We start with a 91-residue minibinder that lays two helices and a loop against a bacterial nicotinamidase-related amidase.

The target: MSDWIHCNAALLIIDAQKGFVDAVFDASAAIDNIRRLLEAARDANLPVIQTQEMHRRSQVDFGRELDGSEGIHCLEGSDEVDIIDDLRPLDGEYVIVKRRYSAFFATDLELLLKGLNVQTLIVCGFLTDVCVHYTCADAHQHNYFVKVVADAVSGSTREAHEASLRAIRYLQREAVTDTVQTIGQLAAISKLNP

The starting binder: SPPEWEEFFRYIVKHYRETGDVEIFLEVLEILIEIIDKSSYNGLDEEDKEELIEILEEYAERIKNAETQEEADELVDELEEEVEEFIERLQ

Structure prediction before any mutation:
């Protein structure tokens, strides 16, 4: 079964928030490609889902991650939680608030995906080596096809980003693609299946 | 799973056989050429990209100039054979 021919796809934009712009390399290039993907998904009438990492002001949501490289971040009410202006969701698009790394962890994402009858997740956003990676691993375990758009994700370092993409390809051989291929396939599918 | 561009090519040929729609075939073939030319994730080195693009562009021009449906159908069949032979050479 062809991954792109099986077109119950959704665009999943992971944590494209102001708080992460300075946490990733080449943020501007990735954001521009996410914007292009978003435009293509809207033109093709694909469901668009964005995740928004947001922690309660009481900080009760933080756990073992405070023992690692991340400090307190993305508190409710701060500018950090805001979705990047050029990527602002439209009415009818979905936003999933999350408290941990994977977009599936303790959220209603799976319920939403079932309701939308989605089989393929086109994944972009931040960080490649954290929320994107863990979300892709969970998506794989839930039997979704995964399409990570390599030039529309960015991570903590180029090295960590590349290692995560390799790990994702280990799960599904065709899981890593790029913006030009994704946009082209979406445009073609629209023409072939009006 | 074969590379995405191979499945894409096969899908547009199948669609053409079901519809006979030359205009849509040529529009989507042009998209495929752009993907092959510009994507870094299609599994083709530069020599293979150049060879494949040359095949696709040559047949696109010939199909565009076809005077009958029968002529277009024959050219699409020839294109499919050329591309499948190219795929076999990739291993």
């Amino acid at each position: 079964m062809s991954d792109w021919i099986h077109c119950n796809a959704a665009l999943l934009i992971i944590d494209a928030q102001k708080g992460f712009v300075d946490a990733v390399f080449d943020a501007s290039a990735a954001i521009d490609n996410i914007r292009r993907l978003l435009e293509a998904a809207r033109d093709a009438n694909l469901p668009v889902i964005q995740t928004q990492e947001m922690h309660r002001r009481s900080q009760v949501d933080f756990g073992r991650e405070l023992d690692g490289s991340e400090g307190i971040h993305c508190l409710e009410g701060s500018d950090e939680v805001d979705i990047i202006d050029d990527l602002r969701p439209l009415d009818g698009e979905y936003v999933i608030v999350k408290r941990r790394y994977s977009a599936f962890f303790a959220t209603d994402l799976e319920l939403l995906l079932k309701g939308l009858n989605v089989q393929t997740l086109i994944v972009c956003g931040f960080l490649t080596d954290v929320c994107v990676h863990y979300t892709c691993a969970d998506a794989h375990q839930h039997n979704y096809f995964v399409k990570v758009v390599a030039d529309a994700v960015s991570g903590s370092t180029r090295e960590a980003h590349e290692a995560s993409l390799r790990a994702i390809r280990y799960l599904q051989r065709e899981a890593v693609t790029d913006t030009v291929q994704t946009i082209g396939q979406l445009a073609a599918i629209s023409k072939l299946n009006p | 799973s074969p590379p995405e561009w191979e499945e894409f090519f096969r899908y547009i040929v199948k669609h053409y056989r079901e519809t006979g729609d030359v205009e849509i075939f040529l529009e989507v073939l042009e998209i495929l050429i752009e993907i092959i030319d510009k994507s870094s994730y299609n599994g083709l080195d530069e020599e293979d990209k150049e060879e494949l693009i040359e095949i696709l562009e040559e047949y696109a021009e010939r199909i565009k100039n076809a005077e009958t449906q029968e002529e277009a159908d024959e050219l699409v069949d020839e294109l499919e054979e050329e591309v499948e032979e190219f795929i076999e050479r990739l291993q």

The binder's first helix runs from Glu4, paired with target Lys147, past Phe8 and Tyr11 to His15, which meets target Leu192. Its second helix lies along the target's C-terminal helix, from Val180 to Leu192, and the following loop reaches target Asp178. Every structure and binding effect here is computed, not measured.

## Position 4: aspartate

Binder Glu4 forms a salt bridge with target Lys147, hydrogen-bonds to Gln185 and sits near the like-charged Asp3. Should we prioritize E4D when choosing binders to make?

Yes, predicted binding rises, and this mutant becomes the running best. Asp4 keeps the salt bridge and hydrogen-bonds to target Trp4, though it now lies near Glu174. The shorter side chain may place the same charge more comfortably.

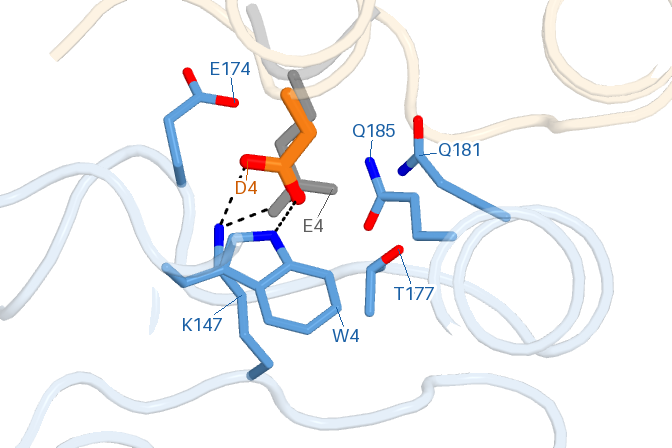
E4D near target Trp4, Lys147 and Glu174, with the old side chain gray, the new one orange and target residues blue. These views use one predicted model apiece and draw its polar contacts as dashes; the discussion ignores those that don't recur across predictions.

## Position 8: lysine

In the running best, Phe8 rests against target Ile5, Gln185 and Ala188. With F8K, would the complex be more or less stable?

Much less stable, by prediction. Lys8 touches target Trp4 and Gln185 and hydrogen-bonds to Gln181, but binder Asp4 loses its salt bridge and binder Tyr11 its hydrogen bond. A charge probably suits this partly nonpolar patch poorly, so Phe8 stays.

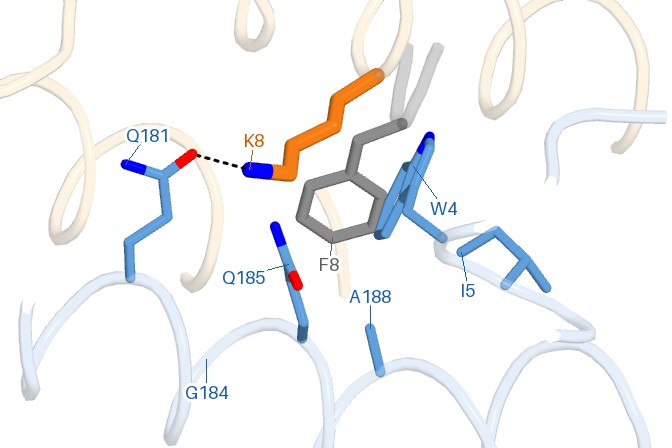
F8K among target Trp4, Ile5, Gln181, Gln185 and Ala188.

## Position 7: asparagine

Binder Glu7 lies against target Asp3, one negative charge beside another. Does E7N cost us anything in binding?

No, predicted binding holds, though without a gain the mutation is not kept. Asn7 only grazes target Asp3. Perhaps the relieved repulsion offsets the lost contact, or perhaps neither matters much.

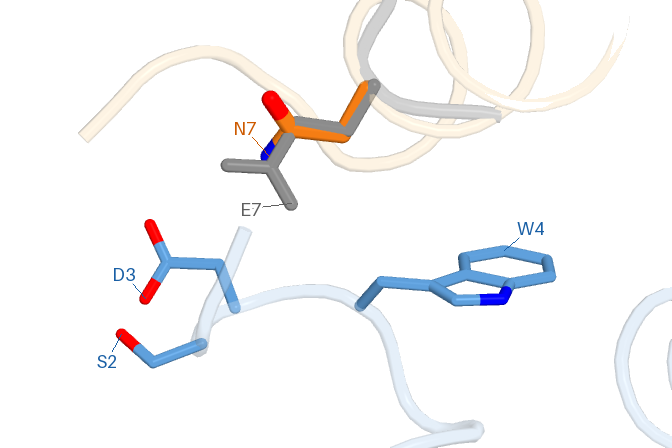
E7N beside target Ser2, Asp3 and Trp4.

## Positions 1 and 35: lysine and glutamate

Binder Ser1 brushes target Arg173 and Glu174, while binder Ile35 sits against target Gln181 and Gly184. Are S1K and I35E together likely to make the binder stickier?

No, it is predicted to be far less sticky, and both are dropped. The binder adopts a different pose, with Glu35 paired with target Arg36 and Lys1 lacking a steady partner. Charging a nonpolar contact is a plausible cause, but this mutant cannot separate the two mutations.

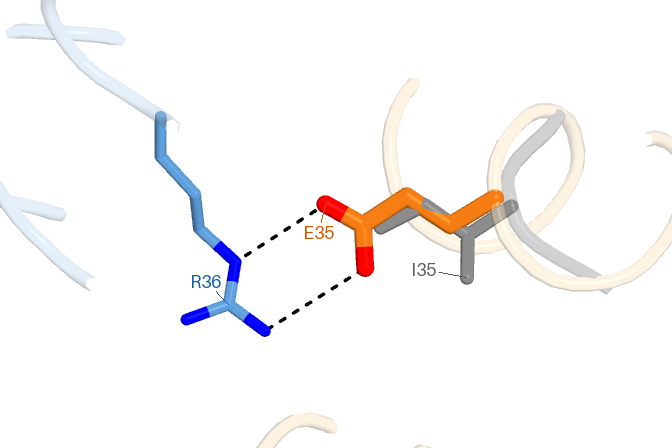
I35E and target Arg36, with the old binder laid onto the new pose.

## Position 24: phenylalanine

Binder Ile24 only just reaches target Lys191 and Leu192. Does I24F improve complementarity at the interface?

No, modelled binding worsens sharply, and Ile24 stays. The ring does press on both target residues, but binder Val28 loses its contact with them, and binder His15 loses its hydrogen bond to the target's Leu192 backbone. The added bulk seems to displace useful neighbours.

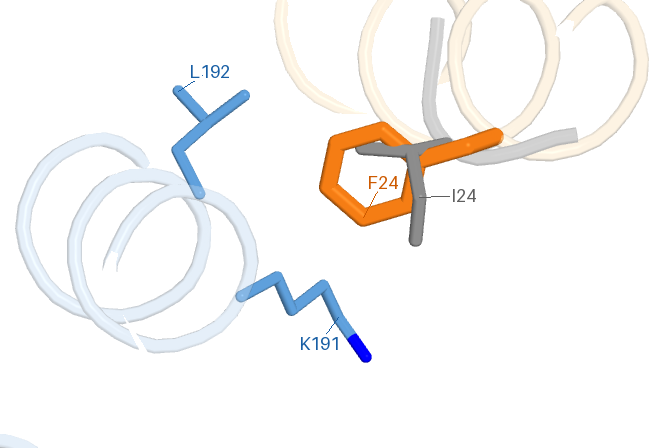
I24F beside target Lys191 and Leu192.

## Positions 11 and 39: serine and alanine

Binder Tyr11 contacts target Ile5, His6 and Leu192 and hydrogen-bonds to Asn193. Binder Ser39 hydrogen-bonds to target Asp178. Should a mutant with Y11S and S39A go high on our list?

No, predicted binding falls steeply, so we set it aside. Ser11 merely skims target Ser2 and His6, Ala39 has no hydroxyl to offer, and the binder's second helix sheds contacts too. Either the missing ring or the missing loop hydrogen bond could be responsible, or both.

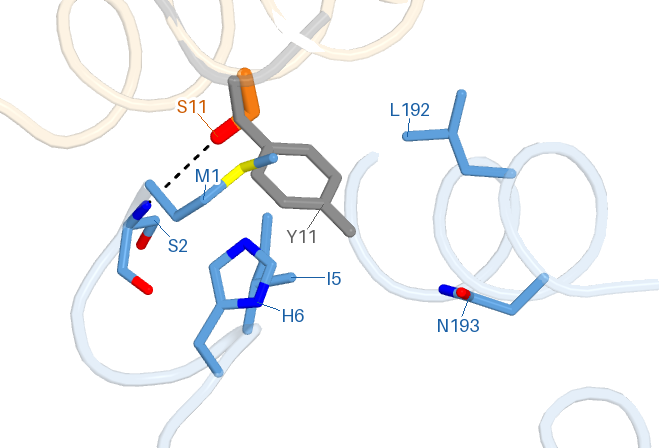
Y11S with target Ser2, Ile5, His6, Leu192 and Asn193.

## Position 4: arginine

Binder Asp4 bonds to target Trp4 and Lys147, close to the negative Glu174. Would reversing its charge with D4R make the complex more or less stable?

Less stable, the prediction says, so Asp4 remains. Arg4 forms a salt bridge with target Glu174 and hydrogen-bonds to the Val176 backbone, but it gives up Lys147 and approaches the positive Arg169. On balance, this site appears to prefer an acid.

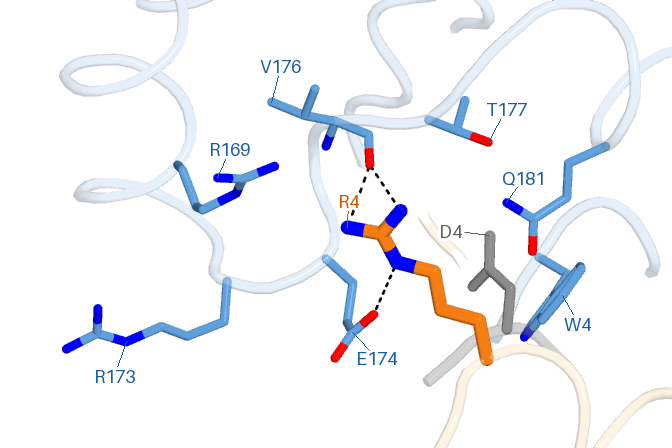
D4R among target Trp4, Arg169, Glu174 and Val176.

## Position 42: aspartate

Asn42, in the binder's loop, makes only glancing contact with target Gln181. Is there a price in binding for N42D?

Yes, predicted binding drops, and the mutation is left behind. Asp42 has no consistent contact with the target. So small a change in contacts does not explain the loss.

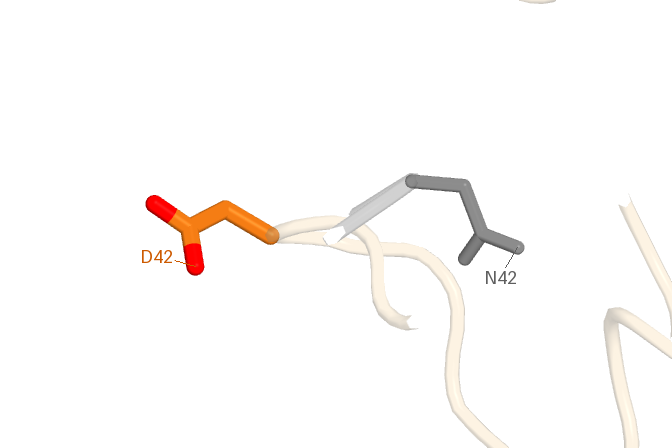
N42D, with the old binder laid onto the new pose and no target residue close enough to draw.

## Position 41: serine

Binder Tyr41 spreads across target Ala150, Val176, Thr177 and Asp178. Is Y41S likely to make the binder stickier?

No, we expect it to be less sticky, and Tyr41 stays. Ser41 hydrogen-bonds to target Asp178 through both side chain and backbone, yet no longer reaches Ala150 or Val176. The new polar bonds apparently cannot replace the ring's nonpolar contact.

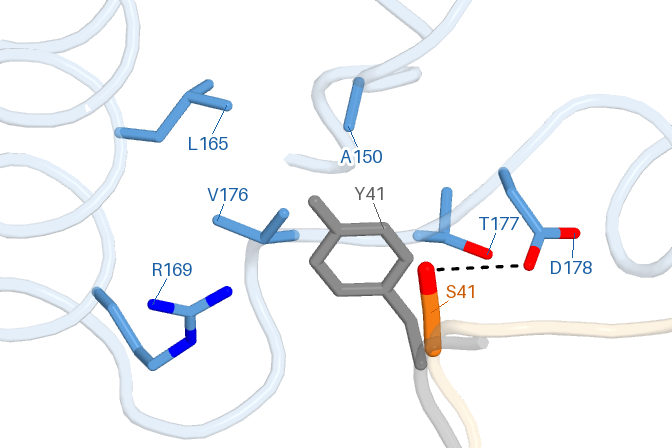
Y41S with target Ala150, Val176, Thr177 and Asp178.

## Position 35: histidine

Binder Ile35 covers target Gln181 and Gly184, where the absence of a glycine side chain lets helices approach closely. Does I35H improve the fit?

No, computed binding is much worse, and Ile35 is retained. His35 hydrogen-bonds to target Gln181 and touches Gln185 but leaves Gly184. That spot probably wants an aliphatic side chain, which would also fit the earlier mutant containing I35E.

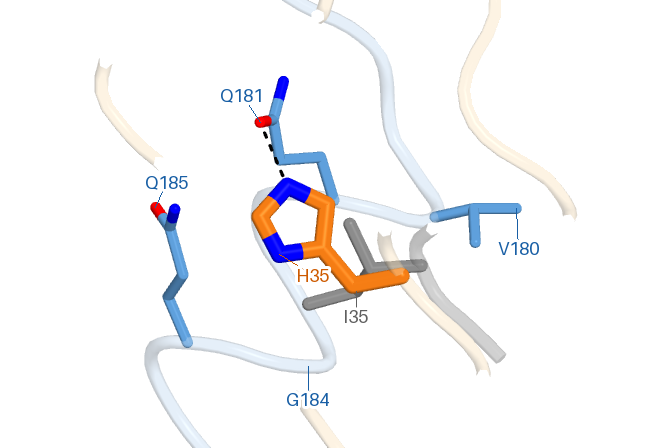
I35H against target Gln181, Gly184 and Gln185.

## Positions 8 and 27: leucine and aspartate

Binder Phe8 contacts target Ile5, Gln185 and Ala188, and binder Glu27 forms a salt bridge with target Lys191. Does the pair F8L and E27D deserve priority?

Yes, predicted binding rises, and both mutations enter the running best. Leu8 settles on target Ala188, while Asp27 touches target Lys191 without the salt bridge. Elsewhere, binder Pro3 meets target Glu174, and the backbone of binder Tyr41 hydrogen-bonds to target Gln181. Smaller side chains may let the binder seat better, but neither mutation can take the credit alone.

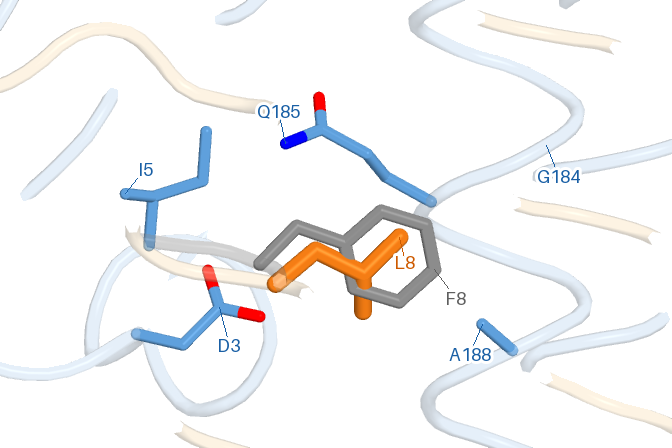
F8L near target Ile5, Gln185 and Ala188.

## Position 12: valine

Binder Ile12 lies at the very edge of contact with target Leu192. Would I12V leave the complex more or less stable?

About equally stable in the prediction, so the running best stands. Val12 still only brushes target Leu192, and binder His15 loses its hydrogen bond to the target backbone without evident cost. Trimming a marginal contact seems to matter little.

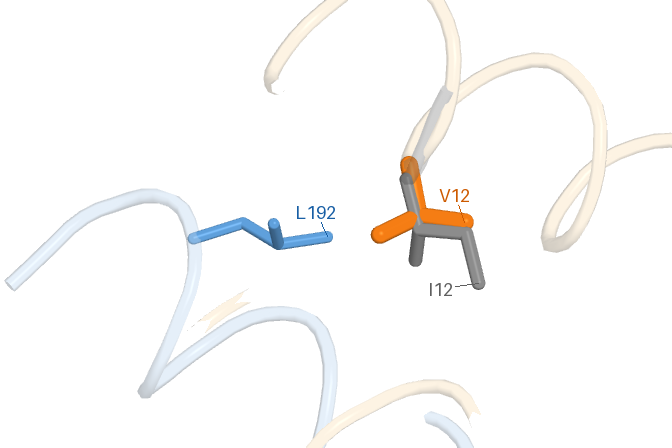
I12V beside target Leu192.

## Position 24: serine

Return to binder Ile24, on the fringe of target Lys191 and Leu192. Does I24S cost us any binding?

No, modelled binding holds, though the mutation is not carried forward. Ser24 faintly touches target Leu192. Taken with I24F, this suggests that the position contributes little itself but has limited room.

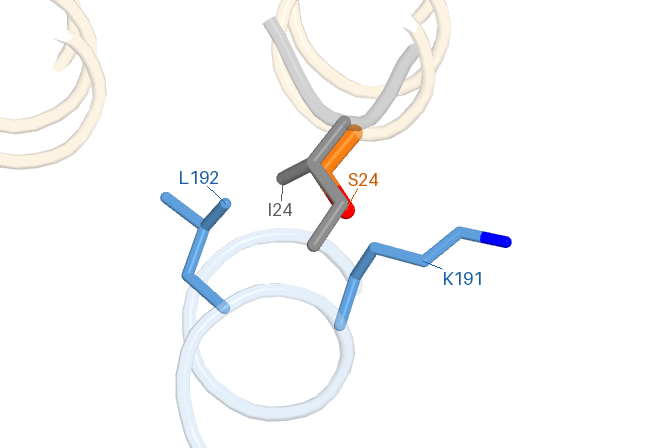
I24S near target Lys191 and Leu192.

## Position 12: leucine

I12L moves the branch point of binder Ile12, which scarcely meets target Leu192. Is the binder likely to become stickier?

No, predicted binding is essentially unchanged, and Ile12 stays. Leu12 makes the same faint contact, presumably because rearranging the same atoms adds little reach.

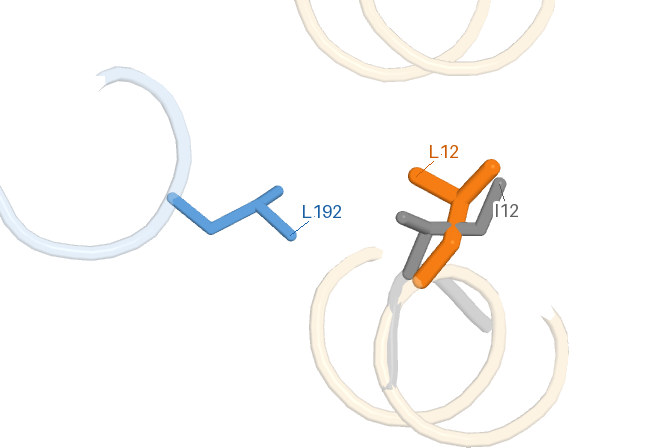
I12L beside target Leu192.

## Position 39: aspartate

Binder Ser39 offers its hydroxyl to target Asp178. Does S39D make the two surfaces more complementary?

No, predicted binding worsens greatly, so we keep Ser39. Asp39 touches target Gln181 but puts a negative charge beside Asp178, and binder Tyr41 loses its backbone hydrogen bond. Exchanging a hydrogen bond for repulsion is the likely cause. The earlier mutant containing S39A also lacks this hydroxyl.

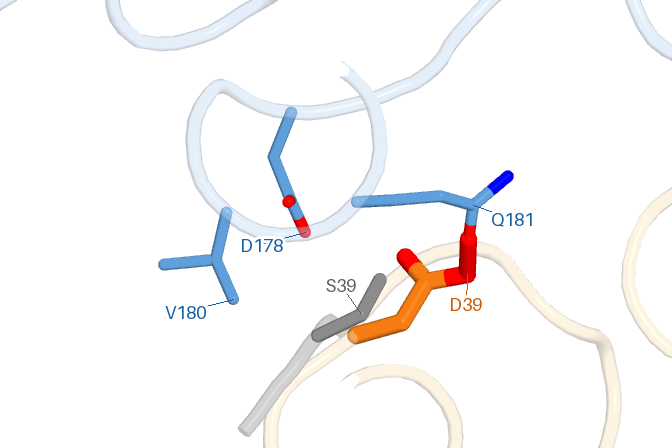
S39D with target Asp178, Val180 and Gln181.

## Position 2: glutamine

Binder Pro2 lightly touches target Glu174. Should we favor P2Q when choosing what to make?

There is no particular reason to, since computed binding is about the same, and it is not adopted. Gln2 likewise only grazes target Glu174, suggesting that this position is peripheral.

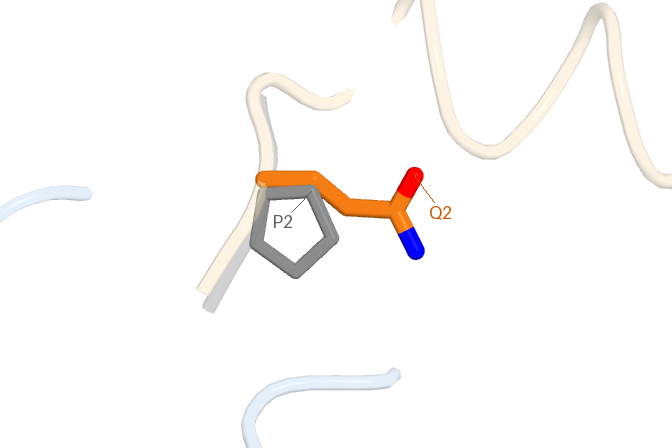
P2Q, with no target residue near enough to be drawn.

## Position 12: methionine

I12M puts an unbranched chain in place of binder Ile12, whose contact with target Leu192 is slight. Would the complex be more or less stable?

More stable, by prediction, and this mutant becomes the running best. Met12 rests against target Leu192, and binder Asp27 gains a salt bridge with target Lys191, although some contacts elsewhere lapse. That bridge also appears with I12V, to no benefit, so the likelier explanation is that methionine spans a gap that valine, leucine and isoleucine do not.

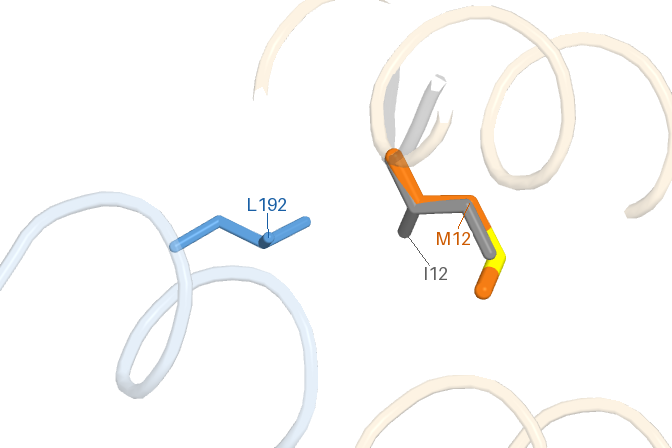
I12M beside target Leu192.

## What this target wants

The best design overall carries E4D, F8L, I12M and E27D. It is predicted to bind far better than the starting design, and its interface is modelled with confidence.

Its sequence: SPPDWEELFRYMVKHYRETGDVEIFLDVLEILIEIIDKSSYNGLDEEDKEELIEILEEYAERIKNAETQEEADELVDELEEEVEEFIERLQ

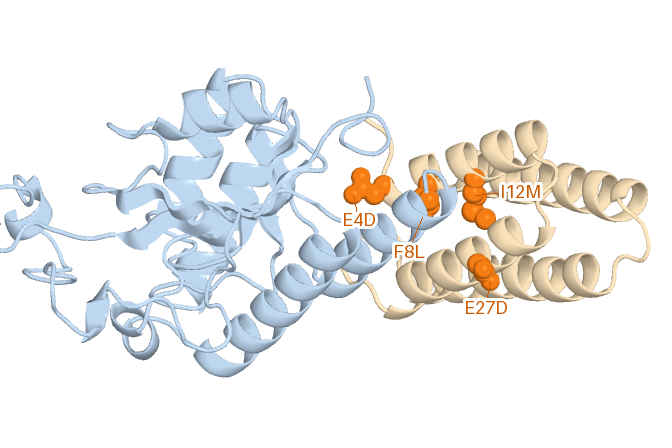
The final complex, with the target pale blue, the binder pale orange and side chains that differ from the start as orange spheres.

On the binder's first helix, the predictions favor a short acid at position 4 for target Lys147, a nonpolar side chain at 8 for target Ala188, and a long, flexible one at 12 for target Leu192. Binder Tyr11 looks worth keeping, though it is tested only in a double mutant.

On the second helix and loop, they favor isoleucine at 35 over target Gly184, serine at 39 for target Asp178, and tyrosine at 41 across target Ala150 and Val176. Binder His15, Val28 and Ile31, never mutated, add to the contact with the target's C-terminal helix, as does the acid at 27.

Binder positions 2 and 7 tolerate the polar replacements tried. The predictions argue against positive charge at 4 or 8, an aromatic ring at 24, histidine at 35, serine at 41, and an acid at 39 or 42. Above all, they warn against a side chain that gains new contacts by giving up the ones that appear to hold the binder in place.